Interviewer: The target is a putative endonuclease containing a URI domain: MYTVYAIKSTVANRIYVGFTSDLKRRMREHNSGKTKSTKGFMPWKLIFTEEVEPRVLARIREKYWKSGIGKKKLKSLISDL

The starting antibody Fv, numbered sequentially along each chain, is: VH: EVQLVESGGGLIQPGGSLRLSCAASGLTLSLYEMHWVRQAPGKGLEWVSVLFIGGRTYYADSVKGRFTISRNNSKNTLYLQMNSLRAEDTAIYYCARIGPFASSSWGQGTLVTVSS VL: DIQMTQSPSSVSASVGDRVTITCRASQGIDNYLAWYQQKPGKAPQLLIYAASYLASGVPPRFSGSGSGTDFTLTITSLQPEDFASYYCQQQFDSTGVTFGGGTKVEIK

This is the structural model for those sequences.
């Protein structure tokens, strides 16, 4: 089981999209500074998940959510606080 | 093993209110978009509402303004607050994790009967 | 919202028969389509996802096809345990999920 996920920085207007077979471990890595691309904008908040099988389809879904259209849709799923 | 257990259904008069609960085990609700889906006796499935991880909610037109979806993360429980109930709201209510690209999880449902 | 027109509403068939159920979406939904099986008194269970992928444990006599607006669920050799209702579901609009009206498969 793969999870395509999106995280939003709590300190900048940034969304990061990835996929993983272990979401809880991956979130700890993002929020403990172990991921170069995300460590500069910690802490991160989970805003979206999508379970996907098989891995090839998970890559397609990750690509969609990384796109400009995908990120616009992700912003529409967040509460306007 | 994932289990979703709905409760809070019962008999209510038109105009009344009920709050449904969905207790989850084997699944951390705050990691998923969660849905309510209902089924009137002898009828098909009807989507009711979604709660996204980021907090945004959406509703079917038939329940908008009357129903509110929410969750309590510390209790790992999803809720459906139903106000201004009508006879046409009579159904089995399921909580569900659904998505178009992998597995789903459904509870066994709780019956709501709205009748004078 | 996206309407799902499912047909037929019921079918009466014999064990071993080929059964075909169709869904048509009111607009293109790519492959954002799932099929569910529901037995009397039970919650729905996922049968097909992404239009054509079999869910875990689903026997190979089930298949899904289509993309865009027209989708088909096929049972190539109907078995007694396939007596159930079947629903298509779109989630192309994740803020407004819709189901088809359902198909009751009855064994003659």
């Amino acid at each position: 089981m793969y999870t395509v996920y999106a995280i939003k920085s709590t300190v900048a207007n940034r969304i990061y999209v990835g996929f993983t077979s272990d979401l809880k471990r991956r979130m700890r890595e993002h929020n403990s500074g172990k991921t170069k691309s995300t460590k500069g904008f910690m802490p991160w908040k989970l805003i979206f998940t999508e379970e996907v099988e098989p891995r090839v389809l998970a890559r397609i879904r990750e690509k969609y959510w990384k796109s400009g259209i995908g990120k616009k849709k992700l912003k529409s799923l967040i509460s306007d606080l | 093993e994932v289990q979703l257990v709905e409760s809070g259904g019962g008999l209510i008069q038109p105009g009344g209110s009920l709050r449904l609960s969905c207790a989850a085990s084997g699944l951390t609700l705050s990691l998923y978009e969660m849905h309510w889906v209902r089924q009137a006796p002898g009828k098909g499935l009807e989507w009711v509402s979604v709660l996204f991880i980021g907090g945004r909610t959406y509703y079917a037109d038939s329940v908008k303004g009357r129903f509110t979806i929410s969750r309590n993360n510390s209790k790992n429980t999803l809720y459906l607050q139903m106000n201004s109930l009508r006879a046409e709201d009579t159904a089995i209510y399921y909580c569900a994790r659904i998505g178009p690209f992998a597995s789903s999880s459904w509870g066994q449902g709780t019956l709501v009967t709205v009748s004078s | 919202d996206i309407q799902m027109t499912q047909s037929p509403s019921s079918v009466s068939a014999s064990v071993g028969d080929r059964v075909t159920i169709t869904c048509r979406a009111s607009q293109g939904i790519d492959n954002y389509l799932a099929w569910y099986q529901q037995k009397p008194g039970k919650a729905p269970q996922l049968l097909i996802y992404a239009a054509s992928y079999l869910a875990s444990g689903v026997p190979p006599r089930f298949s899904g096809s289509g993309s865009g607006t027209d989708f088909t669920l096929t049972i190539t050799s109907l078995q007694p345990e396939d007596f159930a209702s079947y629903y298509c579901q779109q989630q192309f609009d994740s803020t407004g999920v819709t189901f088809g009206g359902g198909t009751k498969v009855e064994i003659k």

Designer: Every structure and binding outcome here comes from prediction, and nothing has been measured.

Interviewer: The first candidate is H:R56A/L:S94G, with H: and L: marking the antibody's heavy and light chains. H:R56 lies against target residues L77 and I78, hydrogen-bonds to both backbones and forms a salt bridge with D80. L:S94 grazes K73 and L77. What happens?

Designer: Predicted binding is about unchanged, so the starting design remains the current lead. Alanine keeps the packing and the L77 backbone bond, while glycine makes no lasting contact. The salt bridge appears dispensable.

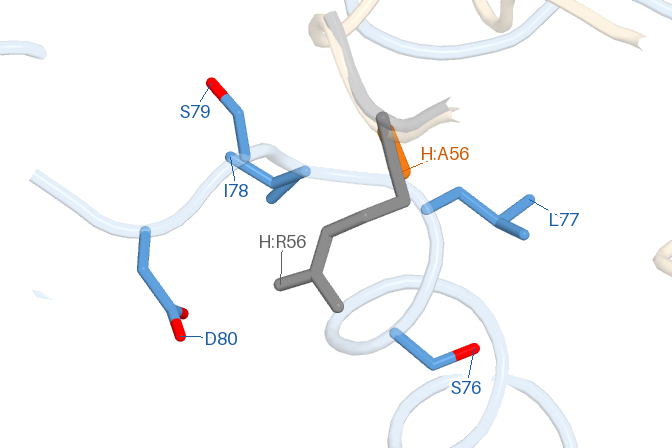
H:R56A beside target L77, I78 and D80, with the old side chain gray, the new one orange and target residues blue. The close-ups each come from a single predicted structure, whose polar contacts are dashed; the text follows the consensus of the predictions, so the two can differ.

Interviewer: What about H:L31F/L:Y53R? H:L31 touches L23 and bonds through its backbone to T49, and L:Y53 rests on P54 and L57.

Designer: This is a much poorer predicted binder. Phenylalanine adds K24 and L46, but arginine loses L57. That nonpolar patch may prefer a ring to a charge, though either mutation could be responsible.

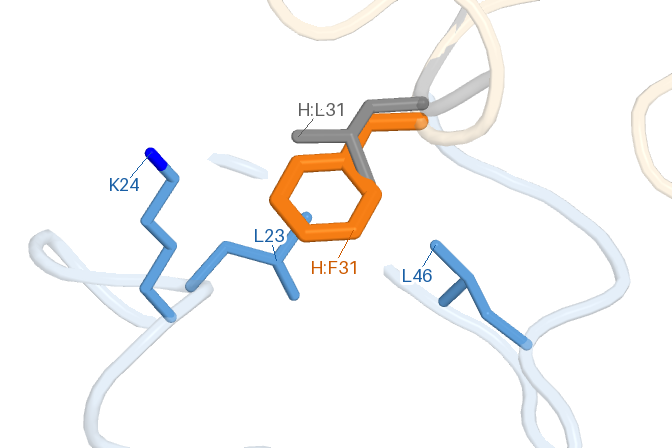
H:L31F with target L23, K24 and L46.

Interviewer: In the third heavy loop, H:F101 sits against E50, V52, L57 and R61 and pairs backbones with E53. H:A102 meets M1, E51 and V52. How does H:F101Y/H:A102H fare?

Designer: It is predicted to bind far more weakly. Both positions lose V52, the E53 bond goes, and histidine touches only E51. Tyrosine's added hydroxyl may fit badly and displace the loop.

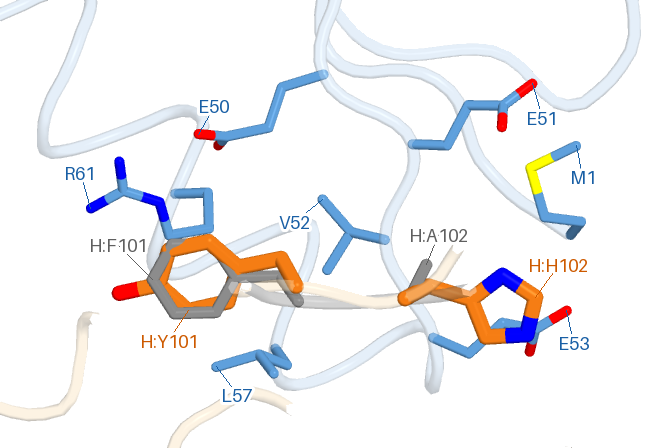
H:F101Y/H:A102H with target M1, E50 to E53, L57 and R61.

Interviewer: And H:I53W/L:F92H? H:I53 covers the strand from L46 to T49, and the L:F92 backbone bonds to K73.

Designer: Predicted binding is much weaker. Tryptophan keeps I47 and F48 but trades L46 and T49 for L74 and L77. Histidine loses K73, and H:R56 loses its L77 and I78 bonds. The bulky ring probably shifts the second heavy loop.

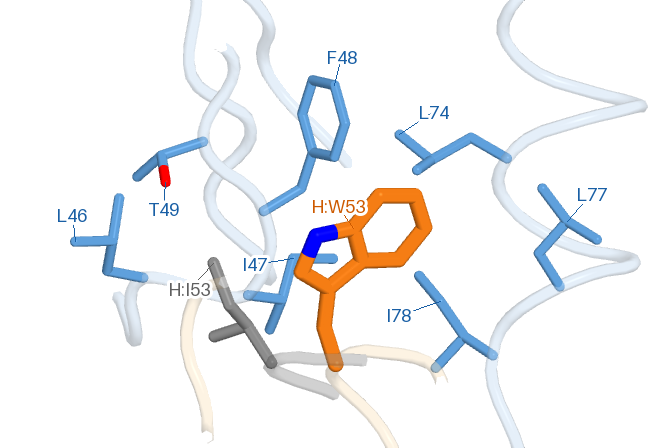
H:I53W with target L46 to T49, L74 and L77.

Interviewer: H:R56S/L:F92L returns to the arginine on L77, I78 and D80 and the phenylalanine bonded to K73. What follows?

Designer: A far poorer predicted binder. Serine has only a hydrogen bond to the L77 backbone, and leucine has no stable contact. Since alanine keeps the packing on L77 and I78, losing it may matter, as may losing the K73 bond.

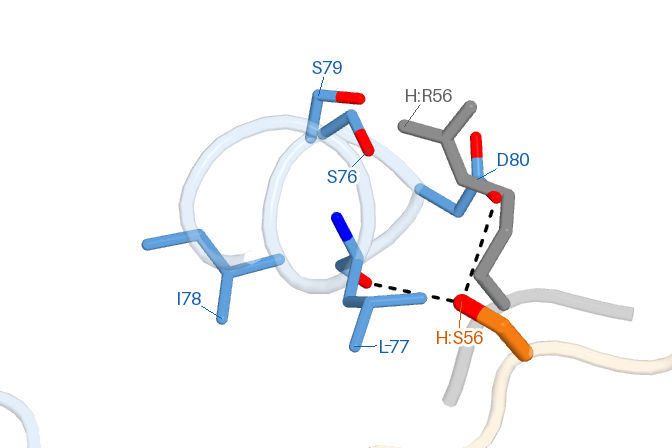
H:R56S with target S76 to D80.

Interviewer: H:G54 pairs backbones with S79, and H:F101 sits among E50, V52, L57 and R61. What does H:G54V/H:F101R do?

Designer: The candidate is predicted to bind much more weakly. Valine reaches I47, L77 and I78 but gives up the S79 bond, and arginine merely skims T49 to E51. A flexible positive side chain is probably a poor substitute for a ring beside L57 and R61.

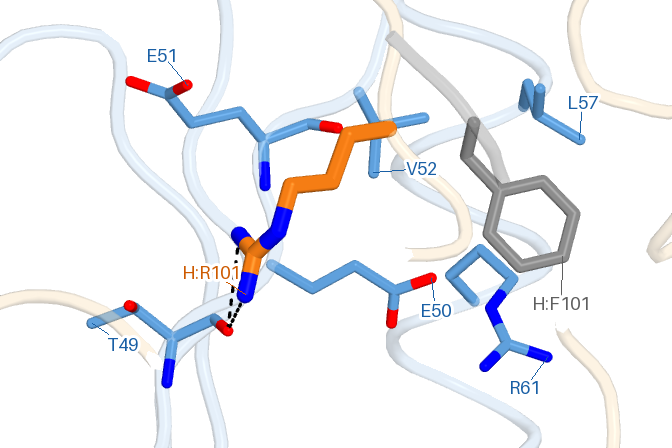
H:F101R with target E50, V52, L57 and R61.

Interviewer: Next is H:A102L/L:Y32F. The alanine touches M1, E51 and V52, while L:Y32 leans on R61 and hydrogen-bonds to it.

Designer: Modelled binding is far weaker. Leucine contacts V52 and E53 and pairs backbones with E51, but leaves M1. Phenylalanine touches R61 and Y64 without the hydrogen bond, and L:Y49 stops packing against E53. Those losses may outweigh the gains.

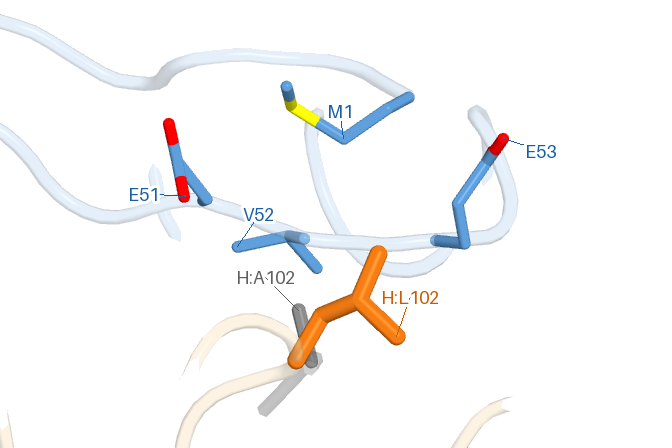
H:A102L with target M1 and E51 to E53.

Interviewer: How about H:G54L/H:Y58Q? The glycine bonds to the S79 backbone, the tyrosine to that of S76.

Designer: It is a poorer predicted binder. Leucine finds K45, I47 and L81, but both bonds disappear, along with those from H:R56 to L77 and I78. As with valine, a side chain at H:54 seems to disturb a loop shape that glycine allows.

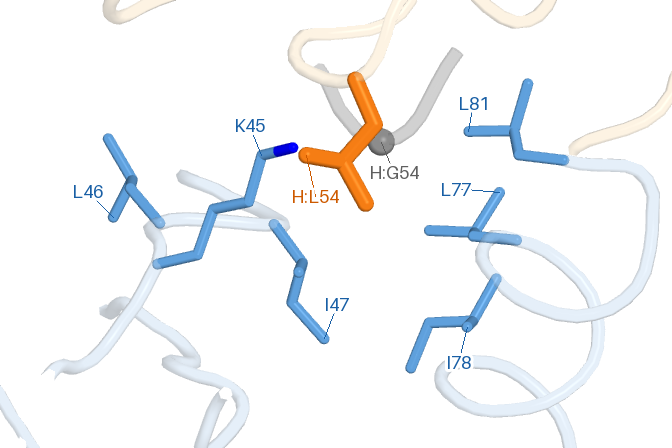
H:G54L with target K45, I47 and L81.

Interviewer: H:G55 only brushes L77 and S79, and H:A102 meets M1, E51 and V52. What comes of H:G55F/H:A102I?

Designer: That pair is predicted to bind more weakly. Phenylalanine hardly reaches S79, while isoleucine keeps alanine's partners and adds E53. The contacts do not explain the decline.

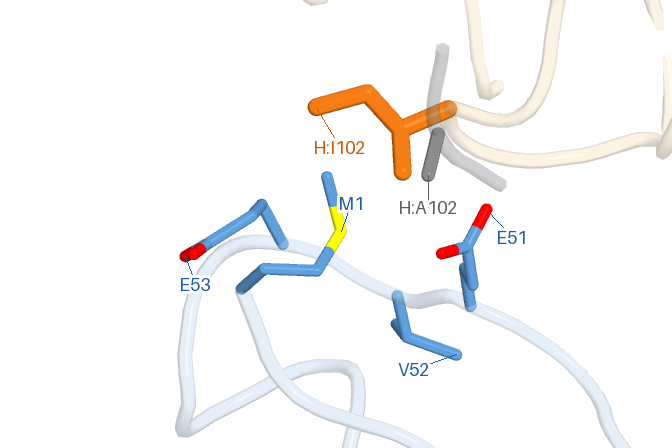
H:A102I with target M1 and E51 to E53.

Interviewer: And H:E33D/H:F52L, where the glutamate grazes F48 and the phenylalanine rests on L77?

Designer: Expected binding is much weaker. Neither smaller residue holds a contact, and the bonds from H:G54 and H:R56 to the backbone of L77 to S79 are lost. The ring may brace that loop against the target.

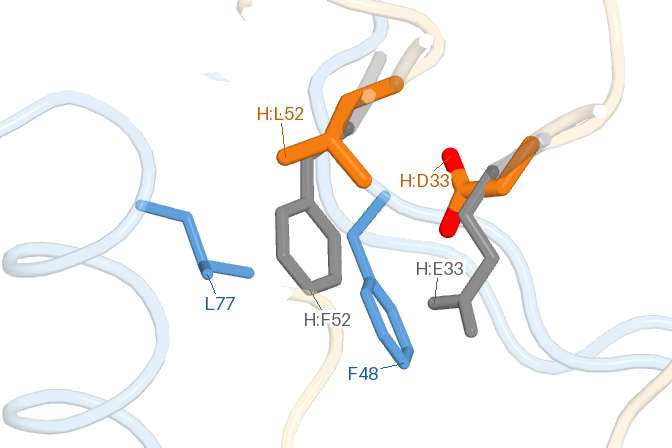
H:E33D/H:F52L with target F48 and L77.

Interviewer: H:P100H/L:A55K changes two residues that have no consistent target contact. What is the result?

Designer: It is predicted to bind more tightly and becomes the current lead. Histidine lies against E50 and E51 and bonds to the E51 backbone. H:F101 also pairs backbones with E51, H:A102 reaches E53, and L:D93 forms a salt bridge with K73. Lysine still has no stable contact, so histidine is the likelier contributor, perhaps because it can donate hydrogen bonds and constrains the loop less than proline.

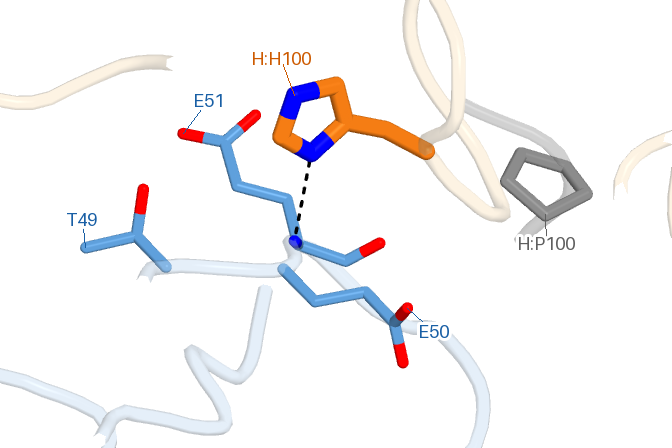
H:P100H with target T49 to E51, the old binder overlaid on the new pose.

Interviewer: In this lead, H:R56 touches L77 and I78 and pairs backbones with L77, and L:T95 skims K73 and L77. What about H:R56Y/L:T95R?

Designer: It makes a much poorer predicted binder. Tyrosine contacts L77, I78 and L81 and bonds to I78 instead of L77, while arginine just brushes S76. The bonds from H:L31 to T49, H:Y32 to E51 and H:G54 to S79 vanish, suggesting that the heavy chain shifts.

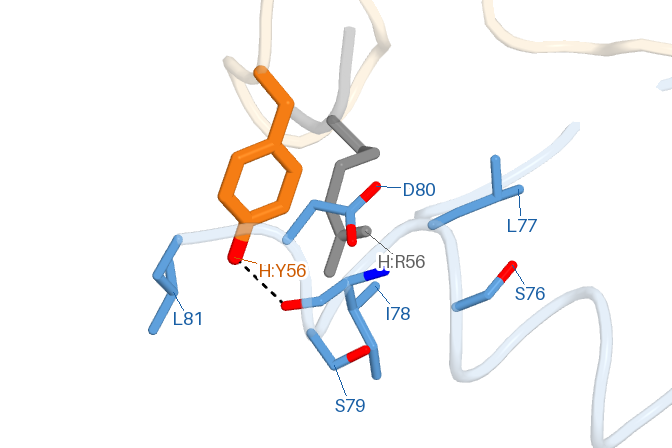
H:R56Y with target L77, I78 and L81.

Interviewer: Then H:Y58F/H:A102Y. H:Y58 bonds to the S76 backbone, and H:A102 now touches M1 and E53.

Designer: This is a better predicted binder, and both mutations carry into the current lead. Phenylalanine loses the bond and only grazes S76 and L77, but the new tyrosine spans M1, E51, V52 and E53. Its broad, uncharged ring plausibly suits this partly polar surface, although neither mutation is assessed alone.

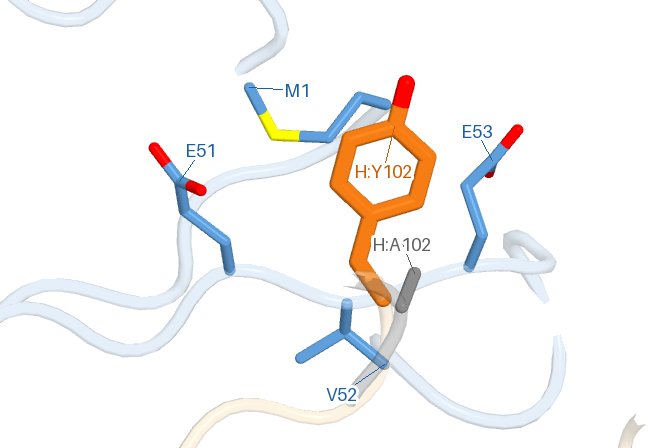
H:A102Y with target M1 and E51 to E53.

Interviewer: H:R56 now bonds to the S76 and L77 backbones and lies on L77 and I78. L:Y53 still covers P54 and L57. How does H:R56M/L:Y53K do?

Designer: It is predicted to bind far more weakly. The complex cannot be placed reliably, so there are no new contacts to explain why.

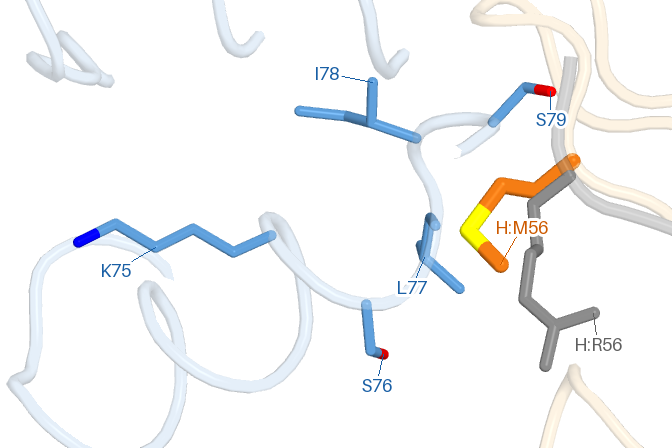
H:R56M with target K75 to S79, the variant overlaid on the earlier design's pose.

Interviewer: What of H:E33G/H:Y102K? The glutamate lightly touches F48, and the tyrosine spans M1 and E51 to E53.

Designer: Predicted binding weakens sharply. Glycine has no steady partner, and lysine keeps only M1 and E53. Despite the nearby glutamates, a positive charge seems no replacement for the ring, though losing H:E33 may also count.

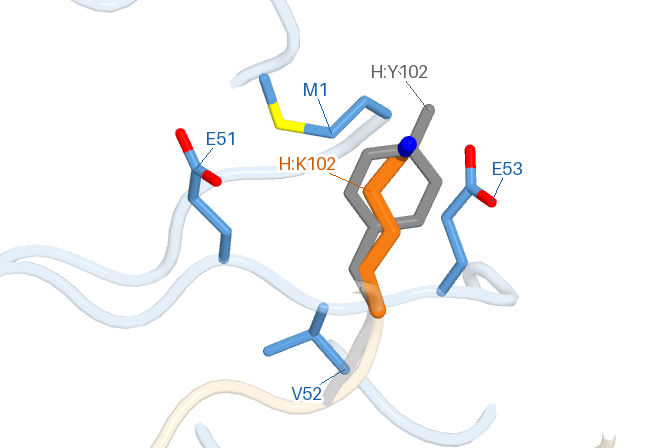
H:Y102K with target M1 and E51 to E53.

Interviewer: H:H100L/L:D93P replaces the histidine on E50 and E51 and the aspartate paired with K73. What happens?

Designer: The candidate is a poorer predicted binder. Leucine makes no lasting contact, H:F101 loses its E51 bond, and proline touches K73 without a salt bridge. This suggests that the polar contacts gained earlier matter, without separating their contributions.

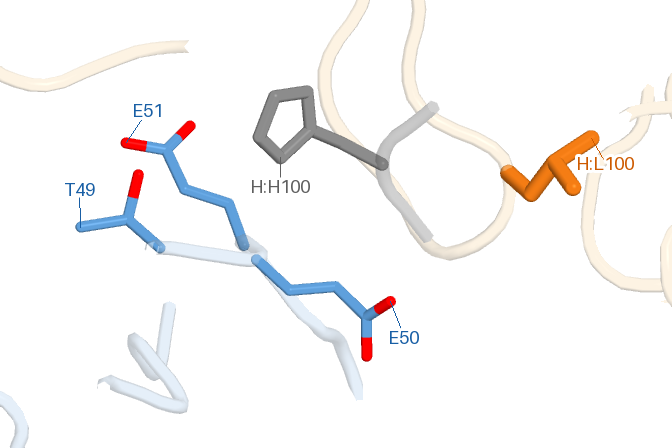
H:H100L with target T49 to E51.

Interviewer: And H:L31G/H:I53S? The leucine's backbone bonds to T49, and the isoleucine covers L46 to T49.

Designer: It is expected to bind much more weakly. Glycine preserves the T49 bond, but serine touches only I47, and a new backbone bond from H:G54 to I47 does not compensate. Lost hydrophobic cover on the strand is the likely cost.

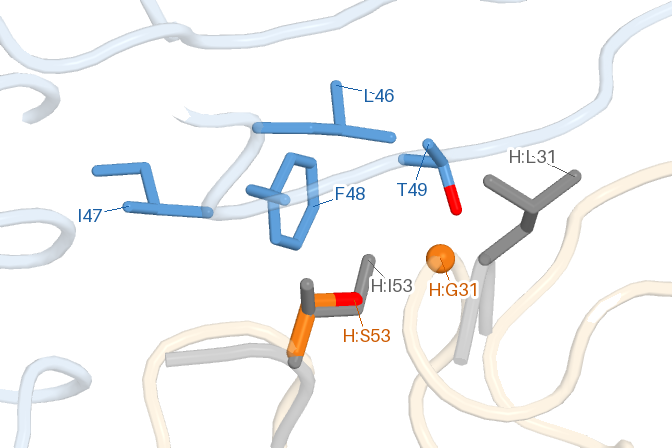
H:L31G/H:I53S with target L46 to T49.

Interviewer: H:Y32 rests on E51 and L:Y32 on R61, each with a hydrogen bond. How does H:Y32G/L:Y32Q fare?

Designer: Predicted binding is weaker. Glycine only skims T49, and glutamine scarcely reaches R61. E51 gains bonds to H:Y102 and H:S103 but loses its salt bridge with H:R97, and H:F101 loses its E53 bond. The tyrosines may help position the third heavy loop.

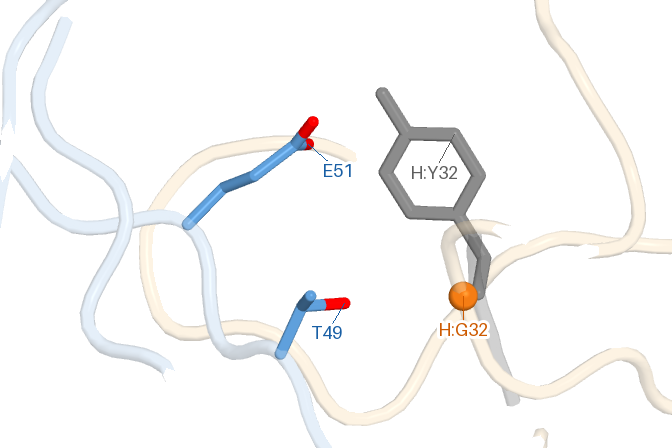
H:Y32G with target T49 and E51.

Interviewer: Which design is best overall?

Designer: The one carrying H:Y58F/H:P100H/H:A102Y/L:A55K, which is predicted to bind far more tightly than the start. Its sequence is: VH: EVQLVESGGGLIQPGGSLRLSCAASGLTLSLYEMHWVRQAPGKGLEWVSVLFIGGRTFYADSVKGRFTISRNNSKNTLYLQMNSLRAEDTAIYYCARIGHFYSSSWGQGTLVTVSS VL: DIQMTQSPSSVSASVGDRVTITCRASQGIDNYLAWYQQKPGKAPQLLIYAASYLKSGVPPRFSGSGSGTDFTLTITSLQPEDFASYYCQQQFDSTGVTFGGGTKVEIK

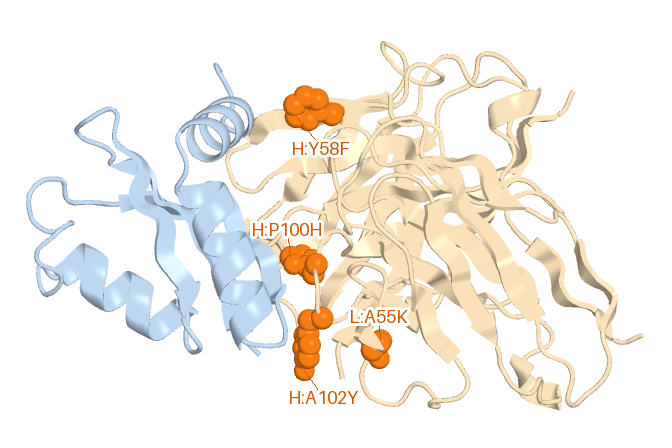
The whole final complex, with the target pale blue, the binder pale orange and side chains that differ from the start as orange spheres.

Interviewer: What does this target want from a binder?

Designer: The predictions favor a third heavy loop fitted along E50 to E53, with hydrogen-bonding histidine at H:100, phenylalanine at H:101 reaching V52, L57 and R61, and tyrosine at H:102 extending to M1. Around it, they favor keeping H:Y32 and H:R97 on E51, L:Y32 on R61, L:Y53 on P54 and L57, and L:D93 opposite K73.

In the second heavy loop, they favor aromatic H:F52 on L77, medium-sized hydrophobic H:I53 on the strand, and glycine at H:54. At H:56, packing and backbone pairing with L77 seem to matter more than charge.

They disfavor positive side chains at H:101, H:102 and L:53, much larger or smaller ones at H:53, and extra packing that costs the second heavy loop its backbone bonds. Because the mutations all come in pairs, each single-position preference remains an inference.